The target is an adhesin biosynthesis transcription regulatory family protein from Betaproteobacteria.

Target sequence: MKVPDYPLTAETLAAMLALSRIENESMLSALRDHLVQGVPLSEAAERYGYKRQQLAVHVKAIQEKFKPAFDLYAALVQRGLAKSHRPPKPAK

Starting nanobody, numbered sequentially along the chain: AVQLQASGGGFVQPGGSLRLSCAASGFRVSKRAVGWFRQAPGKEREFVSSIIGSDSFINYADSVKGRFTISRDNSKNTVYLQMNSLRAEDTATYYCAKLILRNGRIEPEYWGQGTQVTVSS

Folding the sequences together gives this model.
């Protein structure tokens, strides 16, 4: 476990990726190499034929969107989803 | 093509049990997120339970905690909802859905057809 929570565990990254549309196995492997195994960003991208920026887009989304949303969801579930999930526009 | 098919509904007395099945195709339930939702007549669809990736990330609505258990069988690509100690207020059409992160929220991306659960004496 590292500050600020990187590298990730393989299980934690898999849970975040389970909520994504990323299906390409090469991209998934590049993300694991970087975010779990600590391979430098440019090297992880090159291994699978990506430019650094292609990988960086997903890394940034994971760090800034997926991880915070996942952490919030987990915390809110411990206190009850009804409170944490405002129902989708409920009443008409 | 992503498809989900919920089944296993039926009539049951209060205090009884049912197990719902959500057979998925077009994705692996072991690698994605699946949720159960329900809709009673005249009400909005509400969250029941979810399983995200591994077994470590399972969630329940407060109204079903301790009575319902979500699980999956990866070899059959199927998610289950074991419903125990059923009550009249559990009467609803139950749906399963593939979940995704969108706009900062975890929400359904694809819905299955529903299965009716009726709890009545």
């Amino acid at each position: 476990m590292k500050v600020p929570d990187y590298p990730l565990t393989a299980e934690t990254l898999a849970a975040m990726l389970a909520l994504s549309r990323i299906e390409n196995e090469s991209m998934l492997s590049a993300l694991r190499d970087h975010l779990v195994q600590g391979v430098p960003l440019s090297e992880a991208a090159e291994r699978y034929g990506y430019k650094r920026q292609q990988l960086a887009v997903h890394v940034k989304a994971i760090q800034e969107k997926f991880k915070p949303a996942f952490d919030l969801y987990a915390a809110l579930v411990q206190r009850g989803l009804a409170k944490s999930h405002r129902p989708p526009k409920p009443a008409k | 093509a992503v498809q989900l098919q919920a089944s296993g509904g039926g009539f049951v007395q209060p205090g009884g049990s049912l197990r719902l099945s959500c057979a998925a195709s077009g994705f692996r339930v072991s690698k994605r997120a699946v949720g159960w939702f329900r809709q009673a007549p005249g009400k909005e669809r509400e969250f029941v339970s979810s399983i995200i990736g591994s077994d470590s990330f399972i969630n329940y609505a407060d109204s079903v905690k301790g009575r319902f258990t979500i699980s999956r069988d990866n070899s059959k690509n199927t998610v289950y909802l074991q419903m125990n100690s059923l009550r009249a207020e559990d009467t609803a059409t139950y749906y399963c859905a593939k979940l995704i992160l969108r706009n900062g929220r975890i929400e359904p991306e694809y819905w299955g057809q529903g299965t009716q659960v009726t709890v009545s004496s």

Nothing here has been measured, and every structure and effect on binding is a model's prediction.

Consider two binder replacements, L to F at position 101 and I to L at position 106. Predicted affinity is lowered. The original L101 rests against target F66 and A69 and forms a backbone hydrogen bond with target L19, while binder I106 contacts target L19 and Y73. The variant cannot be placed reliably, so its contacts offer no explanation. The starting nanobody remains the working design.

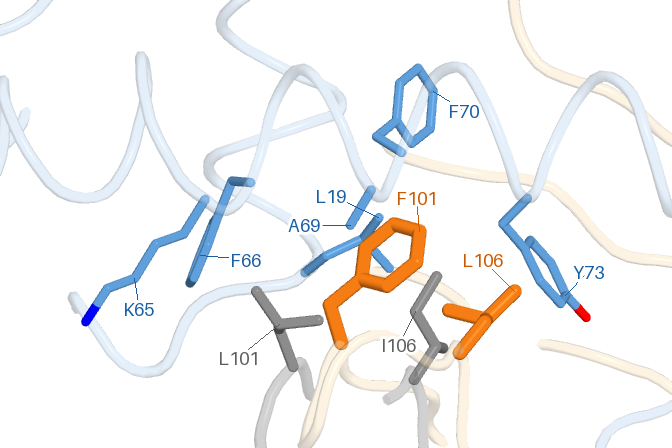
L to F at position 101 and I to L at position 106 near target L19, F66 and Y73, with old side chains gray, new ones orange and target residues blue. These views use one predicted model apiece and draw its polar contacts as dashes; only those that persist from model to model count as bonds in the text.

For R to K at position 32 with L to Y at position 101, the predicted outcome is a gain of affinity. Binder R32 hydrogen-bonds to the target backbone at L17 and I22; the lysine instead reaches the backbone of target S20 and forms a salt bridge with target E23. The tyrosine keeps the leucine's contacts and adds packing against target L19 and K65. Either the charge pair or the broader ring could be responsible, and both replacements enter the working design.

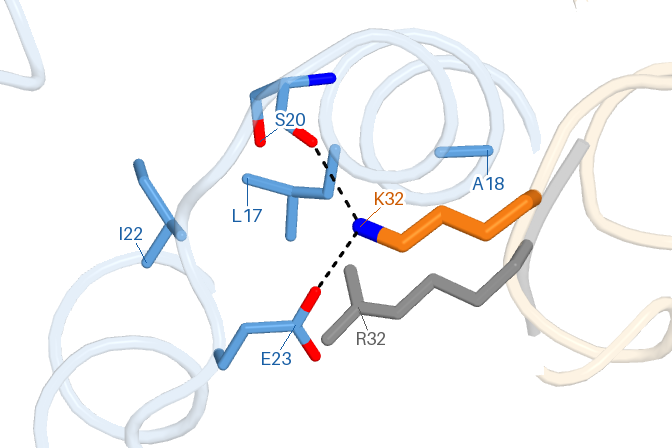
R to K at position 32, with target L17, S20, I22 and E23.

I to V at position 100 with Y to W at position 101 likely makes a much looser binder than the working design. Binder I100 lies against target R21, and binder Y101 sits among target L19, K65, F66 and A69. No dependable pose emerges. Tryptophan may be too bulky here, though its effect cannot be separated from the valine's.

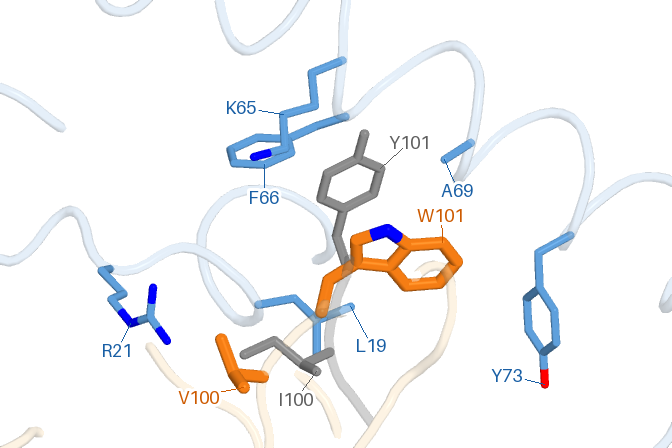
I to V at position 100 and Y to W at position 101, with target L19, R21 and F66.

As I read the prediction, G to Y at position 53 with S to K at position 56 leaves binding about the same. Both original residues only graze the target. The tyrosine now covers target E11, A14 and A15, and the lysine forms a salt bridge with E11, which also gains a hydrogen bond from binder S54. Losses elsewhere may offset this, including the salt bridge from binder E44 to target K83 and some packing by binder F57 and I106. Neither replacement is kept.

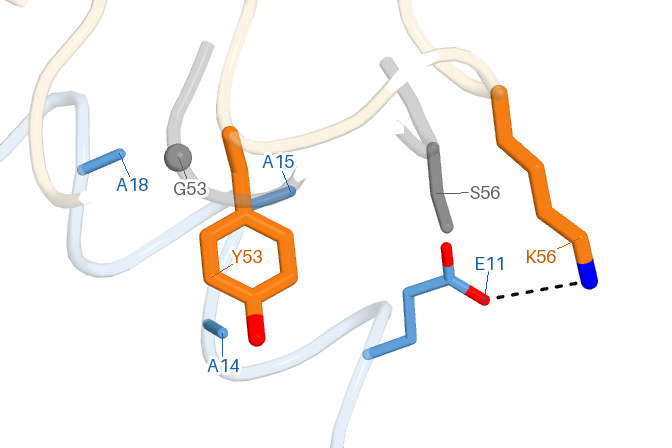
G to Y at position 53 and S to K at position 56, with target E11, A14 and A15.

G to E at position 53 with E to D at position 109 is computed to be strongly unfavorable. The variant has no trustworthy pose, but the earlier contacts suggest possible causes. A glutamate at 53 would bring negative charge near target E11, and the shorter aspartate might not preserve the salt bridge from binder E109 to target R21.

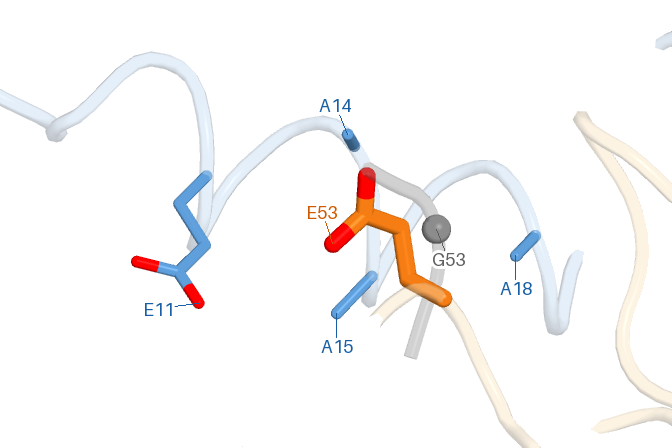
G to E at position 53, with target E11, A14, A15 and A18.

What K to F at position 32 and S to Q at position 56 produce is much weaker predicted binding. Phenylalanine can supply neither the lysine's hydrogen bond to target S20 nor its salt bridge with target E23. That seems costlier than altering the serine's faint contact with target E11, but the new geometry is unresolved.

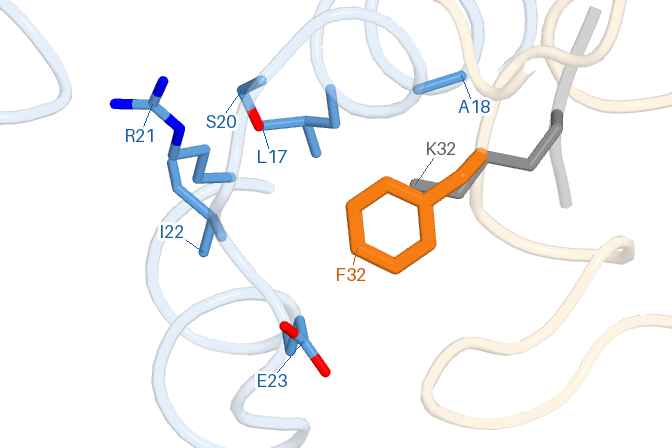
K to F at position 32, with target A18, S20 and E23.

Consider next G to F at position 53, F to E at position 57 and P to N at position 108. Modelled affinity falls sharply, with no settled pose. Binder G53 and P108 make only glancing contact, whereas F57 lies across target E11, T12, A15 and F70. Putting a carboxylate on that largely nonpolar patch, beside a target glutamate, is a plausible cause.

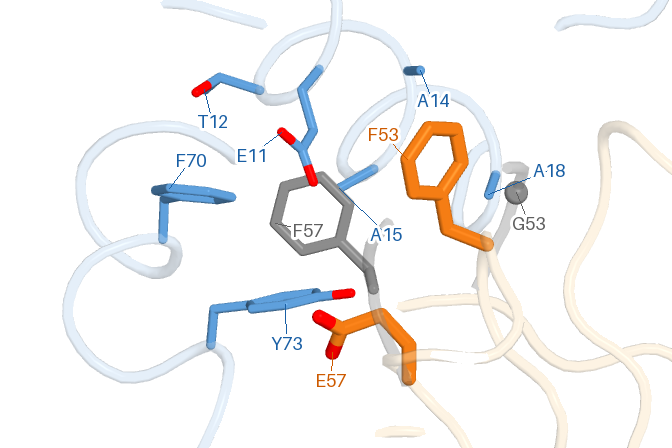
G to F at position 53 and F to E at position 57, with target E11, A15 and F70.

For F to Y at position 57, G to Y at position 104 and I to R at position 106, the prediction is a large loss of affinity. Binder I106 nestles against target L19, F70 and Y73, where a charge would probably be costly to bury. The added hydroxyl at 57, or a ring at 104 near target A69, could also interfere. The variant's placement is too uncertain to tell.

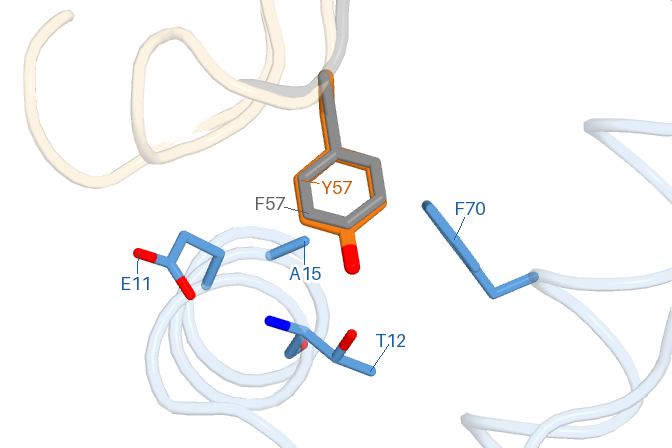
F to Y at position 57, overlaid on the earlier pose, with target E11, T12, A15 and F70.

Y to I at position 101 with I to Q at position 106 likely loosens binding greatly. Both original side chains press on target L19 and nearby aromatic residues. The model finds no convincing arrangement, perhaps because this hydrophobic patch loses a ring and receives a polar amide at once.

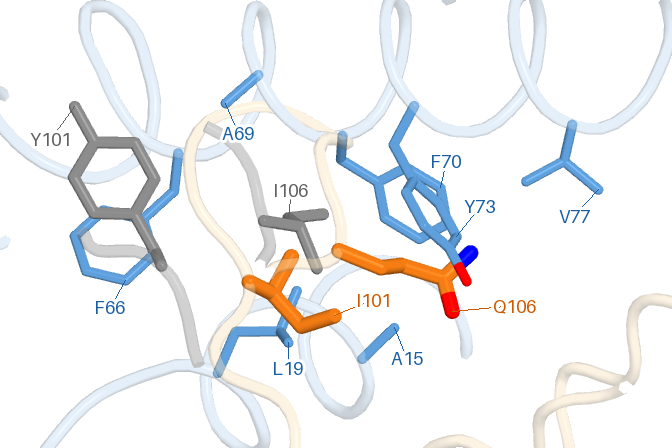
Y to I at position 101 and I to Q at position 106, overlaid on the earlier pose, with target L19, F66 and Y73.

I read S to I at position 56 with Y to S at position 101 as a predicted loss for binding. Binder S56 hardly reaches target E11, while Y101 spans target L19, K65, F66 and A69. A serine at 101 could keep the backbone hydrogen bond but would presumably leave much of that surface uncovered. No reliable pose is available to check this.

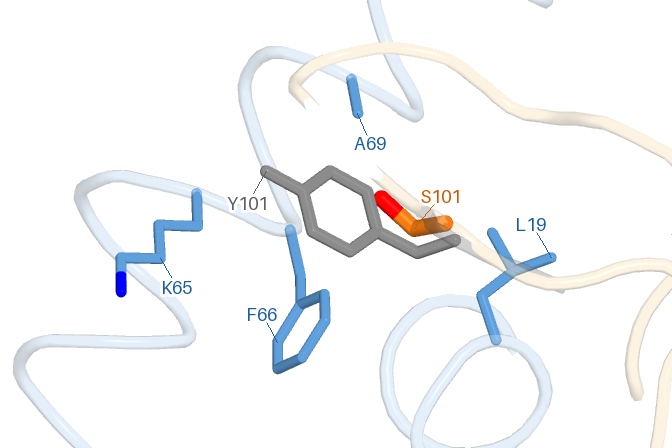
Y to S at position 101, with target L19, K65, F66 and A69.

Against this target, K to R at position 32, Y to W at position 101 and Y to K at position 110 are together predicted to be highly unfavorable. The step disturbs binder K32's pairing with target E23, Y101's hydrophobic site and Y110's contact with target A91, and yields no clear binding mode. Tryptophan at 101 again accompanies a large loss, suggesting a size limit, although it is again not isolated.

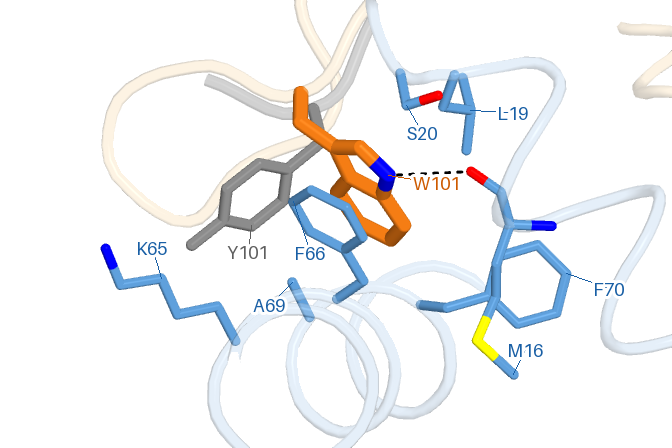
Y to W at position 101, with target L19, K65, F66 and A69.

What K to L at position 31 and N to L at position 59 produce in the model is far weaker binding. Binder K31 forms a salt bridge with target E25, which leucine cannot make, and binder N59 touches target V77. Leucine looks a reasonable partner for valine, and without a credible new pose the size of the loss is unexplained.

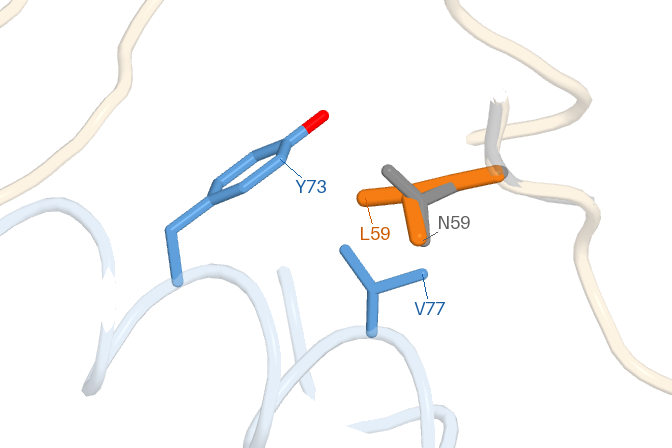
N to L at position 59, overlaid on the earlier pose, with target Y73 and V77.

Consider N to V at position 59, I to R at position 106 and E to Q at position 107. Expected affinity is greatly lowered, and the complex is poorly defined. Binder E107 has no lasting contact to lose. Suspicion falls more on the arginine, again facing hydrophobic target L19, F70 and Y73, or on removing the amide beside target V77.

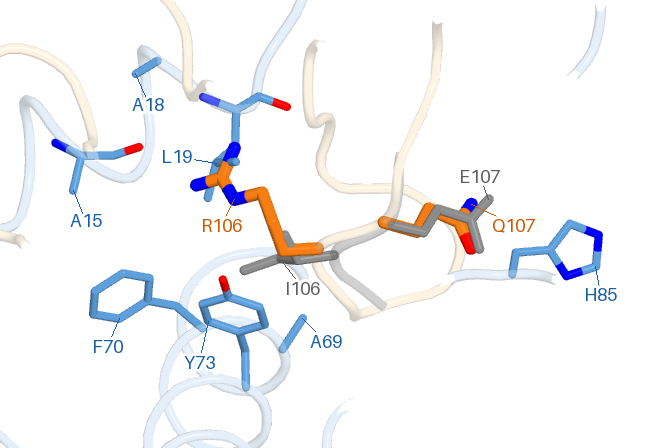
I to R at position 106 and E to Q at position 107, overlaid on the earlier pose, with target L19, F70, Y73 and H85.

For S to I at position 54, F to Y at position 57 and P to S at position 108, the computed outcome is a steep loss of affinity. Binder S54 and P108 only brush target E11 and S84, respectively. Tyrosine at 57 recurs here, so the surface around target A15 and F70 may dislike a hydroxyl, though losing proline could also loosen CDR3. The new contacts cannot be established.

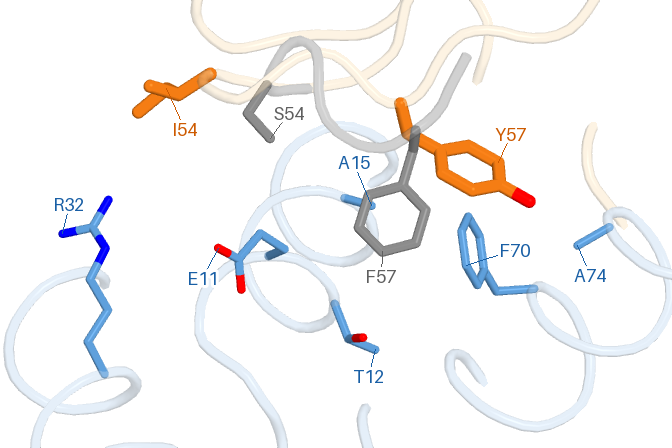
S to I at position 54 and F to Y at position 57, with target E11, T12, A15 and F70.

K to Y at position 31, L to W at position 99 and E to D at position 109 likely make a far looser binder. The first replacement removes the charge that pairs with target E25, the second adds bulk near target L19 and Y73, and the third shortens the partner of target R21. Any could contribute, and no firm pose distinguishes them.

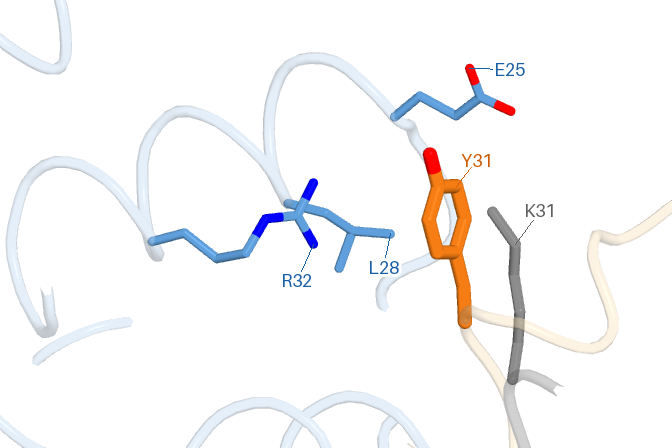
K to Y at position 31, with target E25, L28 and R32.

By my reading, S to R at position 56 with G to E at position 104 is a predicted gain for binding. The arginine packs against target E11, which the serine scarcely reaches. Their opposite charges may help, although no salt bridge is seen. Binder E104 only skims target A69, as the glycine does, and binder P108 gains contact with target H85. Both replacements join the working design.

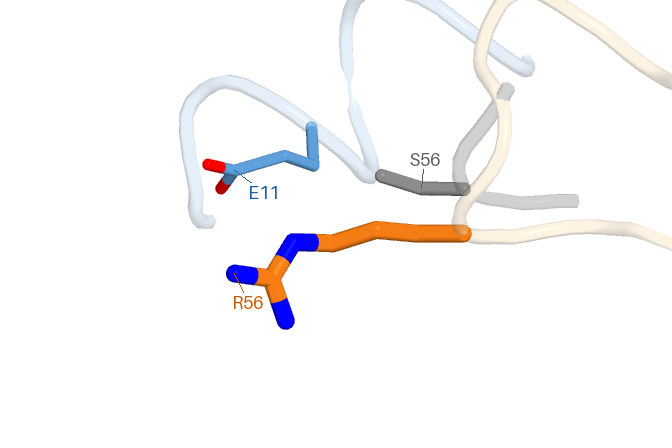
S to R at position 56, with target E11.

K to T at position 31, G to F at position 53 and D to E at position 55 are together computed to be favorable. The phenylalanine covers target E11, A14 and A15, plausibly using room beside the small alanines that glycine leaves empty. The threonine gives up the salt bridge to target E25, and position 55 has no steady contact before or after.

The pose also shifts, so the ring cannot take sole credit. Binder K32 trades its salt bridge with target E23 for hydrogen bonds to the backbone of target L17 and I22, and binder A33 gains a backbone hydrogen bond with target A18. Binder F47 leaves target V77, and binder S50 loses its hydrogen bond to target Y73. All three replacements are carried forward.

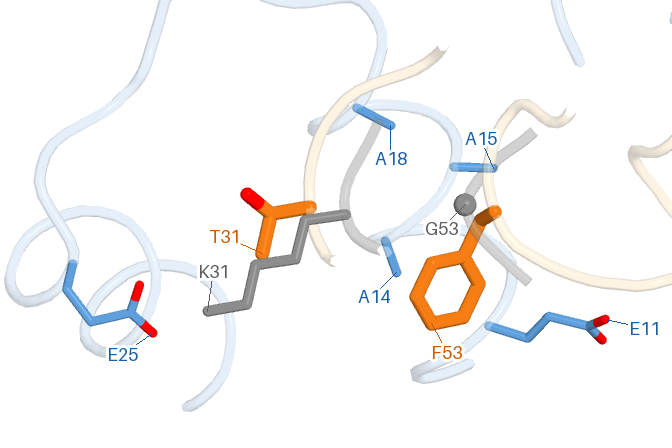
K to T at position 31 and G to F at position 53, with target E11, A14, A15 and E25.

What I to V at position 100, Y to F at position 101 and P to A at position 108 produce is weaker predicted binding. Binder F101 retains the tyrosine's contacts and adds target K65. The smaller V100 and A108, however, keep only faint contact with target R21 and H85, respectively. This thinner packing may explain the loss, though the missing hydroxyl could also matter. The working design stands.

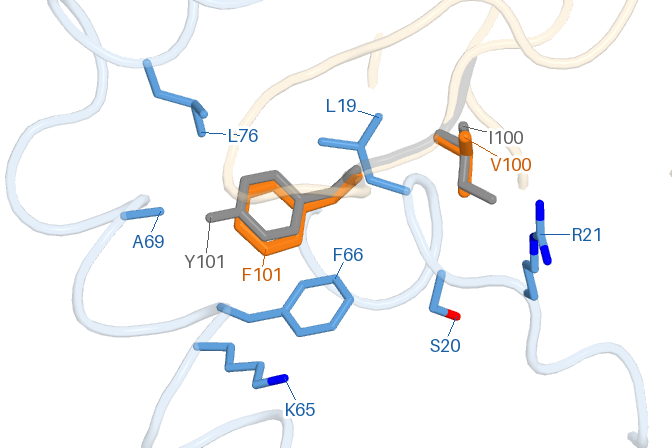
I to V at position 100 and Y to F at position 101, with target L19, R21, K65 and F66.

The best design overall is: AVQLQASGGGFVQPGGSLRLSCAASGFRVSTKAVGWFRQAPGKEREFVSSIIFSERFINYADSVKGRFTISRDNSKNTVYLQMNSLRAEDTATYYCAKLIYRNERIEPEYWGQGTQVTVSS

It differs from the start by T31, K32, F53, E55, R56, Y101 and E104. It is predicted to bind far better, and its interface is modelled with confidence.

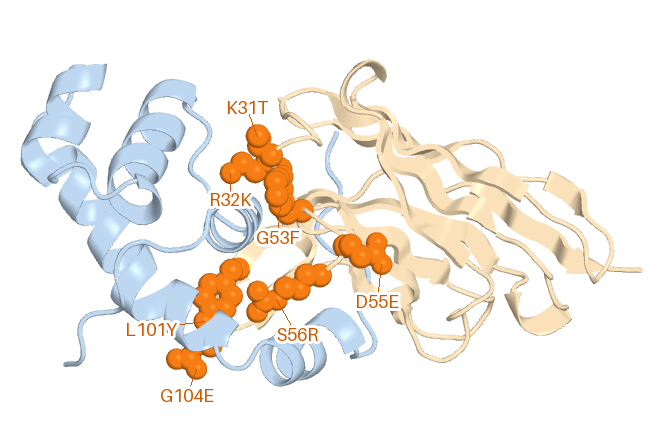
The final complex, with the target pale blue, the binder pale orange and side chains that differ from the start as orange spheres.

The predictions favor a binder that covers the hydrophobic helical surface around target L19. Binder Y101 does so with a ring against target L19, F66, A69 and L76, together with a backbone hydrogen bond. Aliphatic side chains at binder positions 52 and 106 also meet target L19, and phenylalanines at 53 and 57 extend the cover over target A14, A15 and F70. Binder I100 and P108 appear worth keeping at full size against target R21 and H85, and framework residues F37, R45 and W111 also engage the target's H85 loop.

Around this core, the predictions favor hydrogen-bond donors on the binder: K32 for the target backbone at L17, S20 and I22, S54 and R56 beside target E11, and N59 at target Y73. Binder K98 pairs with target E23, but individual salt bridges seem expendable when other contacts improve.

They disfavor combinations that put tryptophan or a small residue at 101, a charged or polar side chain at 57 or 106, an acid at 53, or a purely hydrophobic residue at 32 or 59. Every step changes several residues, so each of these preferences remains an inference until the replacement is tried alone.